The target is a GIY-YIG nuclease family protein from Gammaproteobacteria.

Target sequence: MYIFQDKATGAVLYIGEAHSQDLKQRITQNFAPNDTGGTFRKDWCDKEKKEFTQFKEALQHWLIRAILIETESKDLIRAIEETFISELKPKYNKFVGRPSVG

Starting minibinder: MEIELPEGKVEVYPEEDEDDGNVYLVPDTKDKKLREKAIVRILLMSFLYGAEEMIIKEKKGIFYVRLIN

Computed backbone of the complex, before any changes:
């Protein structure tokens, strides 16, 4: 699981799902303007009505935090994601209480 | 340390993983559902206190949490 957070305010912006081994790939898909796997980039640009250039400028103000989940327990993975989304209320996830597909 | 859940209190103790040598937080309960809830609580609180990375590891049916600064 990966989390985008504003450095200055501490606001949680986006919570994305990835297997630990795919975490870097899933995050970096957002840094290419046309990669369809860049779900956070797409959702941010849609919500802010802005383009990739402005997303890239905004990235300078964010940090990325990670939870490495080395288990196949779907119940635990879901419980972590649901709890983090419901408690942190990330601004750019499309559904409150349901993890976004990263 | 101790985690308080609606279902009750769960003791949490540090344990060294023999394979990687790292120290992990282990909920001291045999109830699988209670253990999972304790892990979720540990992760959320650790995130709120500023832990940069967290690892959840499963070994022999036991879940381990490591905080990385």
């Amino acid at each position: 699981m990966y989390i985008f957070q504003d450095k200055a305010t501490g606001a949680v912006l986006y919570i994305g799902e990835a297997h630990s081994q795919d975490l870097k790939q899933r995050i970096t898909q957002n840094f290419a303007p046309n990669d369809t796997g860049g779900t956070f980039r797409k959702d941010w640009c849609d919500k802010e009505k802005k383009e990739f250039t402005q997303f890239k400028e905004a990235l300078q103000h964010w940090l990325i935090r990670a939870i490495l989940i080395e288990t196949e327990s779907k119940d635990l993975i879901r419980a972590i994601e649901e709890t983090f989304i419901s408690e942190l209320k990330p601004k750019y996830n499309k559904f409150v209480g349901r993890p976004s597909v990263g | 340390m101790e985690i308080e859940l609606p279902e009750g209190k769960v003791e949490v103790y540090p344990e060294e993983d023999e394979d990687d040598g790292n120290v992990y937080l282990v909920p001291d309960t045999k109830d699988k559902k209670l253990r999972e809830k304790a892990i979720v609580r540990i992760l959320l609180m650790s995130f709120l206190y500023g832990a940069e990375e967290m690892i959840i590891k499963e070994k022999k049916g036991i879940f381990y949490v490591r905080l990385i600064n």

Each structure and each effect described here comes from a computed prediction of the interface, not from measurement.

The first mutant is M54K. The binder's Met54, in its fourth strand, packs on target Ile67 and makes backbone hydrogen bonds with Ala66 and Leu68. The predicted effect on binding is negative, so the starting design remains the incumbent. Lysine still reaches Ile67 but brings a positive charge near the target's Arg65. The bond to Ala66 goes, as do backbone bonds from binder Ala51 and Ile56, suggesting that repulsion loosens the strand pairing.

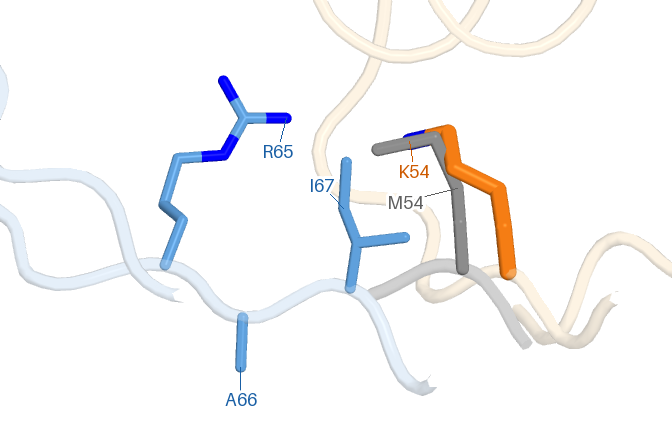
M54K beside target Arg65, Ala66 and Ile67, with the old side chain gray, the new one orange and the target's residues blue. Each close-up shows one of several predicted models, with close polar atoms joined by dashes; a bond that most other predictions lack is treated as absent in the text.

L44F changes a leucine in the binder's first helix that rests on target Phe84, Glu87 and Leu88. Neither mutant nor incumbent is predicted to be the better binder, and the leucine stays. The ring touches the same three residues, so its bulk apparently adds little.

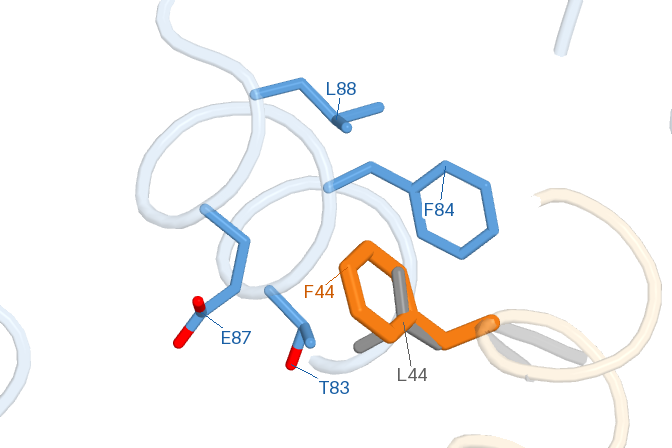
L44F with target Thr83, Phe84, Glu87 and Leu88.

I55M alters a strand residue lying against target Leu68 and Glu70. In the modelled complex, the mutant binds about as favorably as the incumbent and is set aside. Methionine keeps both contacts, so branching seems unnecessary here.

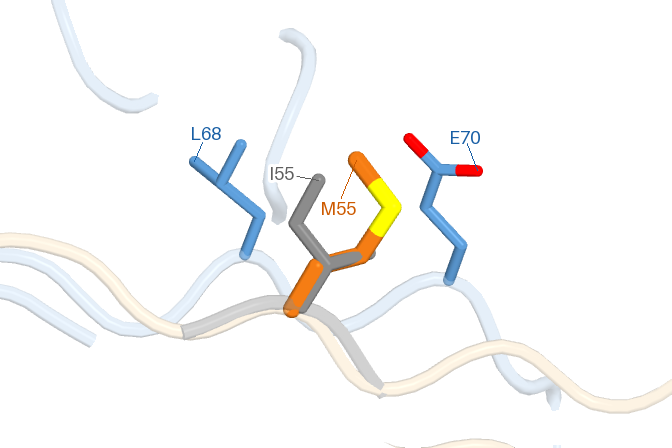
I55M with target Leu68 and Glu70.

E36R reverses the charge of a helix residue that packs on target Leu76. The computed effect is neutral, and Glu36 stays. Arginine also lies on Leu76, probably through the aliphatic stem that the two side chains share.

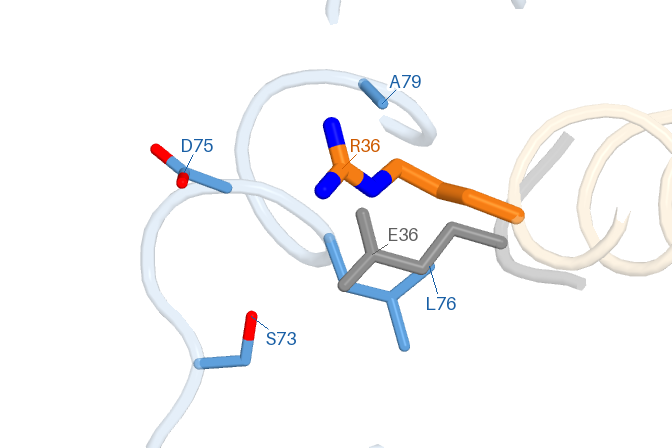
E36R with target Ser73, Asp75, Leu76 and Ala79.

In I39T+F47A+E53Y, the binder's Ile39 and Glu53 only graze target Leu76 and Ala66, respectively. Phe47, however, nestles among target Ile3, Val12, Arg65, Phe84 and Leu88, with its backbone hydrogen-bonded to Arg65. Of the two designs, the incumbent is predicted to bind far better. The mutant has no reliable placement on the target. Emptying that largely hydrophobic pocket is the likeliest cause, though F47A is not tested alone.

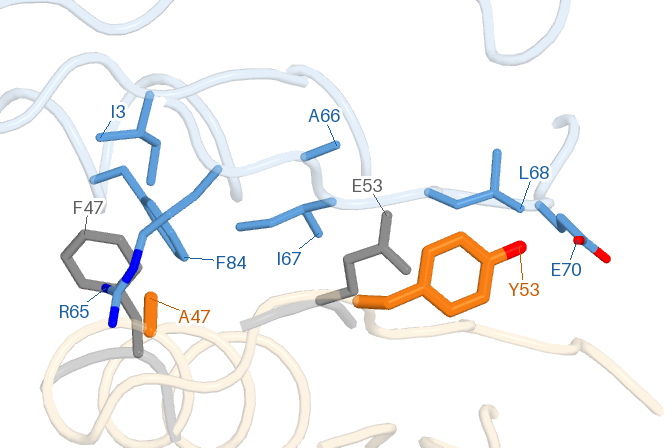
F47A+E53Y with target Ile3, Arg65 through Leu68, Glu70 and Phe84.

A51S+I56D+E58A runs along the binder's loop and strand. Ala51 hydrogen-bonds through its backbone to target Arg65; Ile56 pairs with the backbone of target Leu68 and Glu70 and packs on Ile69 and Ile80; Glu58 packs on and hydrogen-bonds to target Thr71. The mutant is modelled as binding far less favorably than the incumbent, and its position is uncertain. An aspartate among isoleucines would be costly to bury, but losing Glu58 may contribute too.

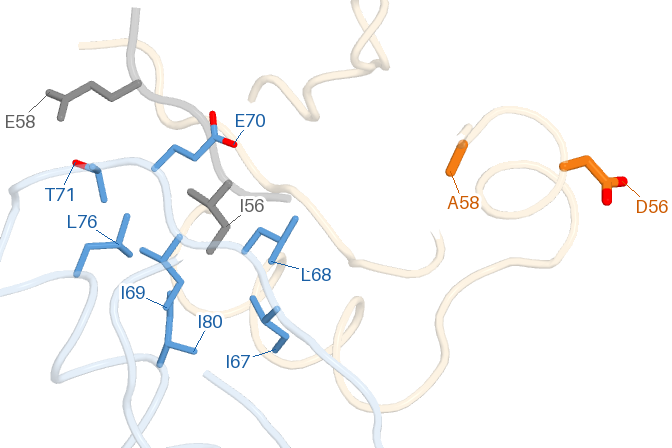
I56D+E58A laid onto the earlier design's pose, with target Ile67 through Thr71, Leu76 and Ile80.

E58Y changes only the glutamate that bonds to target Thr71. Its predicted effect is negative, and Glu58 is kept. Tyrosine finds no steady partner, and binder Ile56 loses its contact with target Ile80. The carboxylate's hydrogen bond probably holds down this end of the strand.

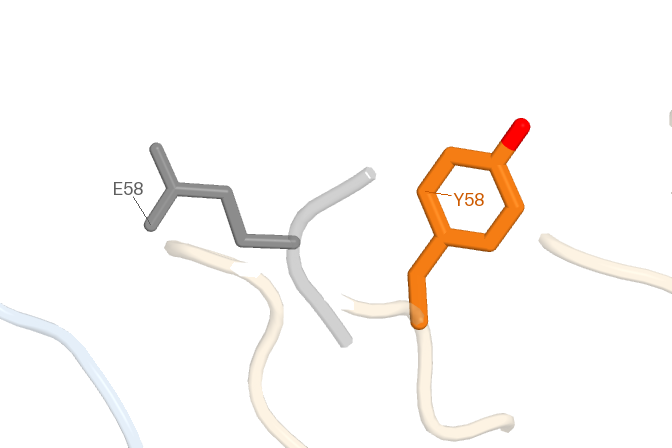
E58Y, with the old binder laid onto the new pose and no target residue near enough to draw.

S46G removes a helix side chain that just brushes target Arg65. The better predicted binder is the mutant, which becomes the incumbent. Glycine hardly touches Arg65 either, so local contacts do not explain the gain. Elsewhere, binder Glu36 and Ile39 gain packing on target Ala79 and Leu76, respectively, while binder Phe63 leaves Ser73, perhaps because the helix settles differently.

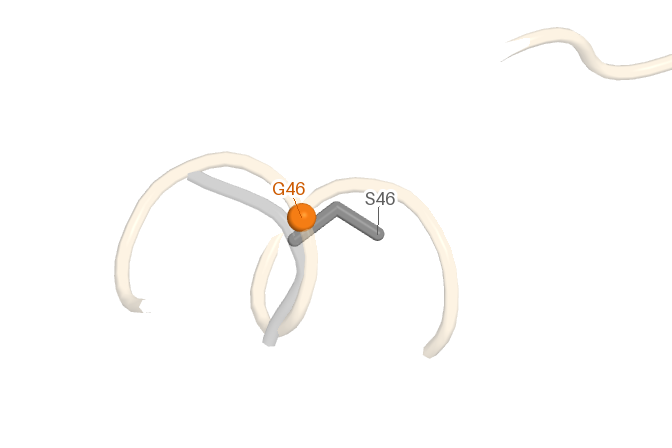
S46G, with no target residue close enough to be drawn.

E36V+I39Y+E53D changes those two helix residues, with Glu36 on target Leu76 and Ala79 and Ile39 on Leu76, along with Glu53, now on target Leu68. In the computed complex, the mutant binds far less favorably than the incumbent. Valine scarcely reaches its partners, tyrosine makes no lasting contact, and aspartate hydrogen-bonds to the backbone of target Ala66. Binder Ile56 and Phe63 gain some packing, but this apparently cannot offset what the three positions lose.

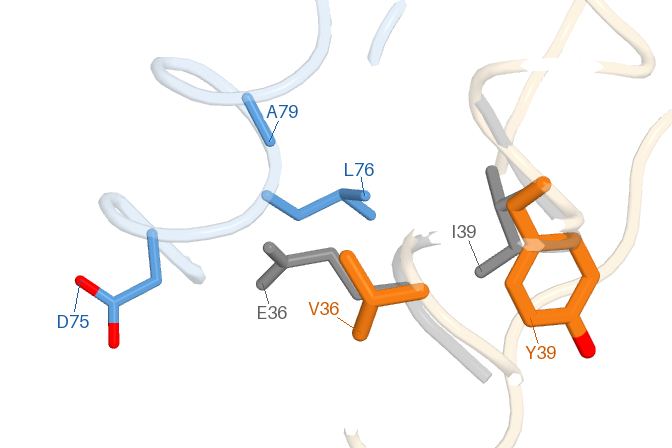
E36V+I39Y with target Asp75, Leu76 and Ala79.

L48Y enlarges a helix residue at the fringe of target Leu88. The predicted effect is positive, and the mutation is carried forward. Tyrosine packs properly on Leu88, plausibly because it reaches farther. Binder Lys57 also meets target Glu70, and binder Glu36 shifts from target Ala79 to the like-charged Asp75, so the ring's contact may not be the whole explanation.

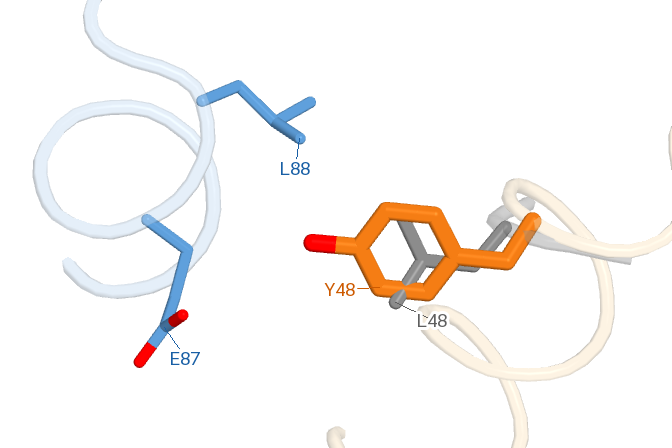
L48Y with target Glu87 and Leu88.

E52I changes a strand residue whose backbone pairs with target Ala66. Neither design comes out ahead in predicted binding, so the incumbent stands. The pairing survives, as expected of a main-chain contact, although binder Lys57 slips off target Glu70.

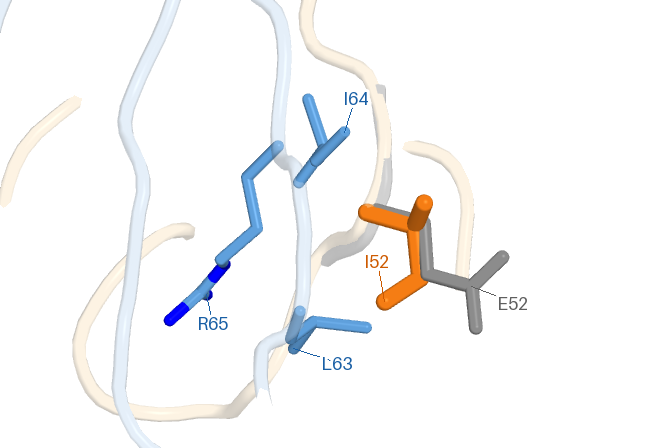
E52I with target Leu63, Ile64 and Arg65.

L44R+E52I+E53I combines that mutation with changes to Leu44, now on target Phe84 and Glu87, and Glu53, on target Leu68. The mutant is modelled as binding more favorably than the incumbent, and all three mutations are kept. Arg44 forms a salt bridge with Glu87, Ile52 keeps the backbone pairing, and Ile53 offers Leu68 a hydrophobic partner. Binder Met54 gains target Phe84, while Tyr48 and Lys57 lose their packing. Since E52I alone is neutral, the salt bridge and Ile53 are the likelier contributors, but they cannot be separated.

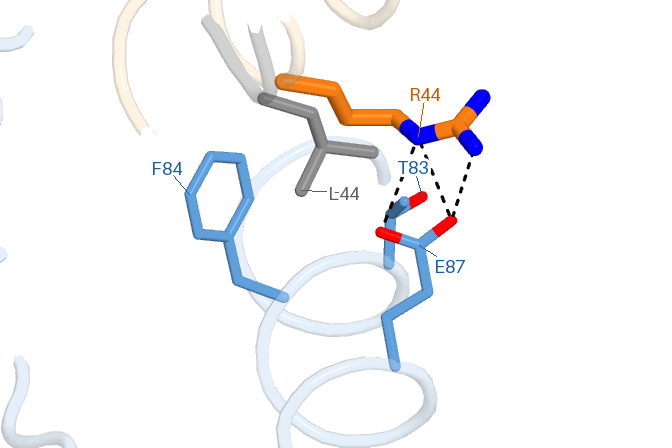
L44R with target Thr83, Phe84 and Glu87.

E36G+R44A+E58N shortens three binder side chains: Glu36 on target Asp75 and Leu76, Arg44 bridged to Glu87, and Glu58, which bonds to Thr71 and the backbone of Glu70. The computed effect is strongly negative, and the incumbent stays. Glycine makes no stable contact, alanine only skims target Phe84, and asparagine barely reaches Glu70 and Thr71. Binder Val40 and Met54 also lose packing, so the cost is probably shared across the interface.

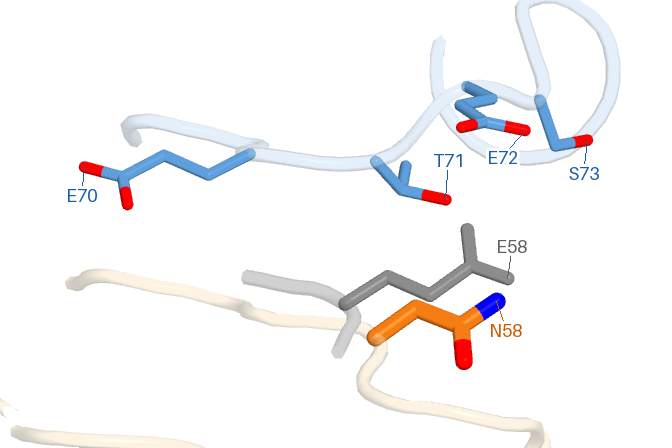
E58N with target Glu70, Thr71, Glu72 and Ser73.

R44A+G50I+E58F again replaces the partners of target Glu87 and Thr71, and adds a side chain at binder Gly50, a loop residue grazing target Arg65. The incumbent is by far the better predicted binder. No dependable arrangement emerges for the mutant. Both polar links are forfeited and isoleucine may strain the loop, but the blame cannot be apportioned.

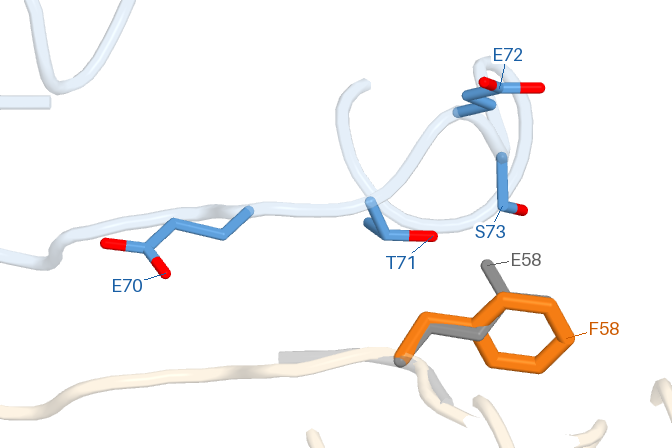
E58F laid onto the earlier design's pose, with target Glu70 through Ser73.

A51S, now alone, changes the loop residue whose backbone bonds to target Arg65. In the model, this mutant binds about as favorably as the incumbent, and alanine stays. Serine keeps the bond, which suggests that the earlier result with A51S+I56D+E58A owes more to the other two mutations.

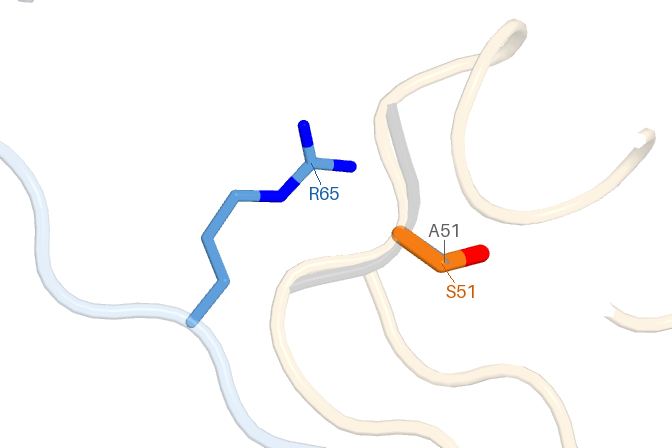
A51S with target Arg65.

R44K swaps the binder's salt-bridge partner for target Glu87. The predicted effect is neutral, and arginine is retained. Lysine preserves the bridge and packs on target Phe84, which binder Met54 now leaves. Either long cation seems to serve.

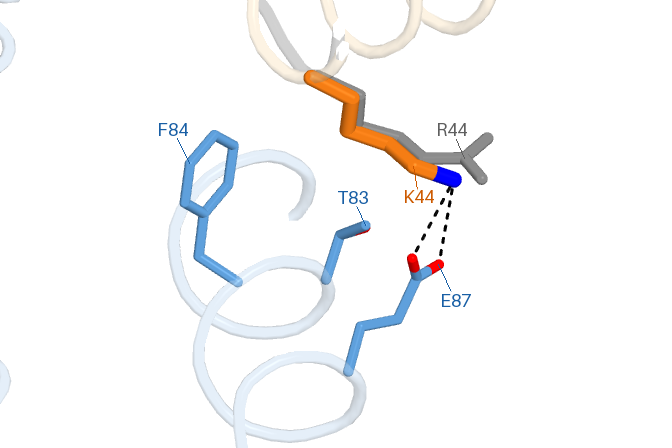
R44K with target Thr83, Phe84 and Glu87.

The best design overall carries L44R+S46G+L48Y+E52I+E53I. It is predicted to bind far better than the starting design, with a confidently modelled interface.

Final sequence: MEIELPEGKVEVYPEEDEDDGNVYLVPDTKDKKLREKAIVRILRMGFYYGAIIMIIKEKKGIFYVRLIN

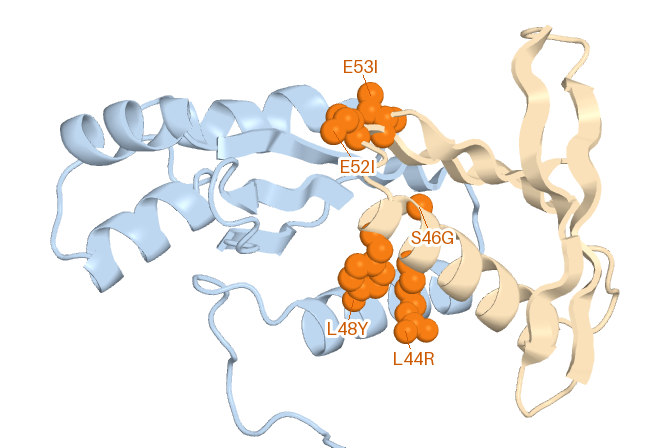
The whole final complex, with the target pale blue, the binder pale orange and the side chains that differ from the start as orange spheres.

The predictions favor a binder that pairs a strand with the target's Ala66 to Glu70 and lays a helix over its Leu76 to Leu88. On the binder's strand, they favor nonpolar side chains at 53 through 56 and a glutamate at 58 to reach target Thr71. Positions 51 and 52 bond through their backbones and tolerate the substitutions tried.

On the binder's helix, the favored design keeps Phe47 in the pocket around target Ile3, Val12, Phe84 and Leu88, with aliphatic residues at 39, 40 and 43 covering Leu76 through Phe84. Position 44 suits arginine or lysine opposite target Glu87, and 36 accepts a long side chain of either charge. Gly46 and Tyr48 each improve predicted binding, though neither packs on the target in the final model. Binder Lys32 also bridges to target Asp75, but is never varied.

The predictions disfavor a positive charge at binder position 54, near target Arg65, and every tested design that replaces Glu58. With less certainty, since these mutations come only in combination, they also argue against shrinking Phe47, putting an acid at 56, or shortening the side chains at 36 and 44.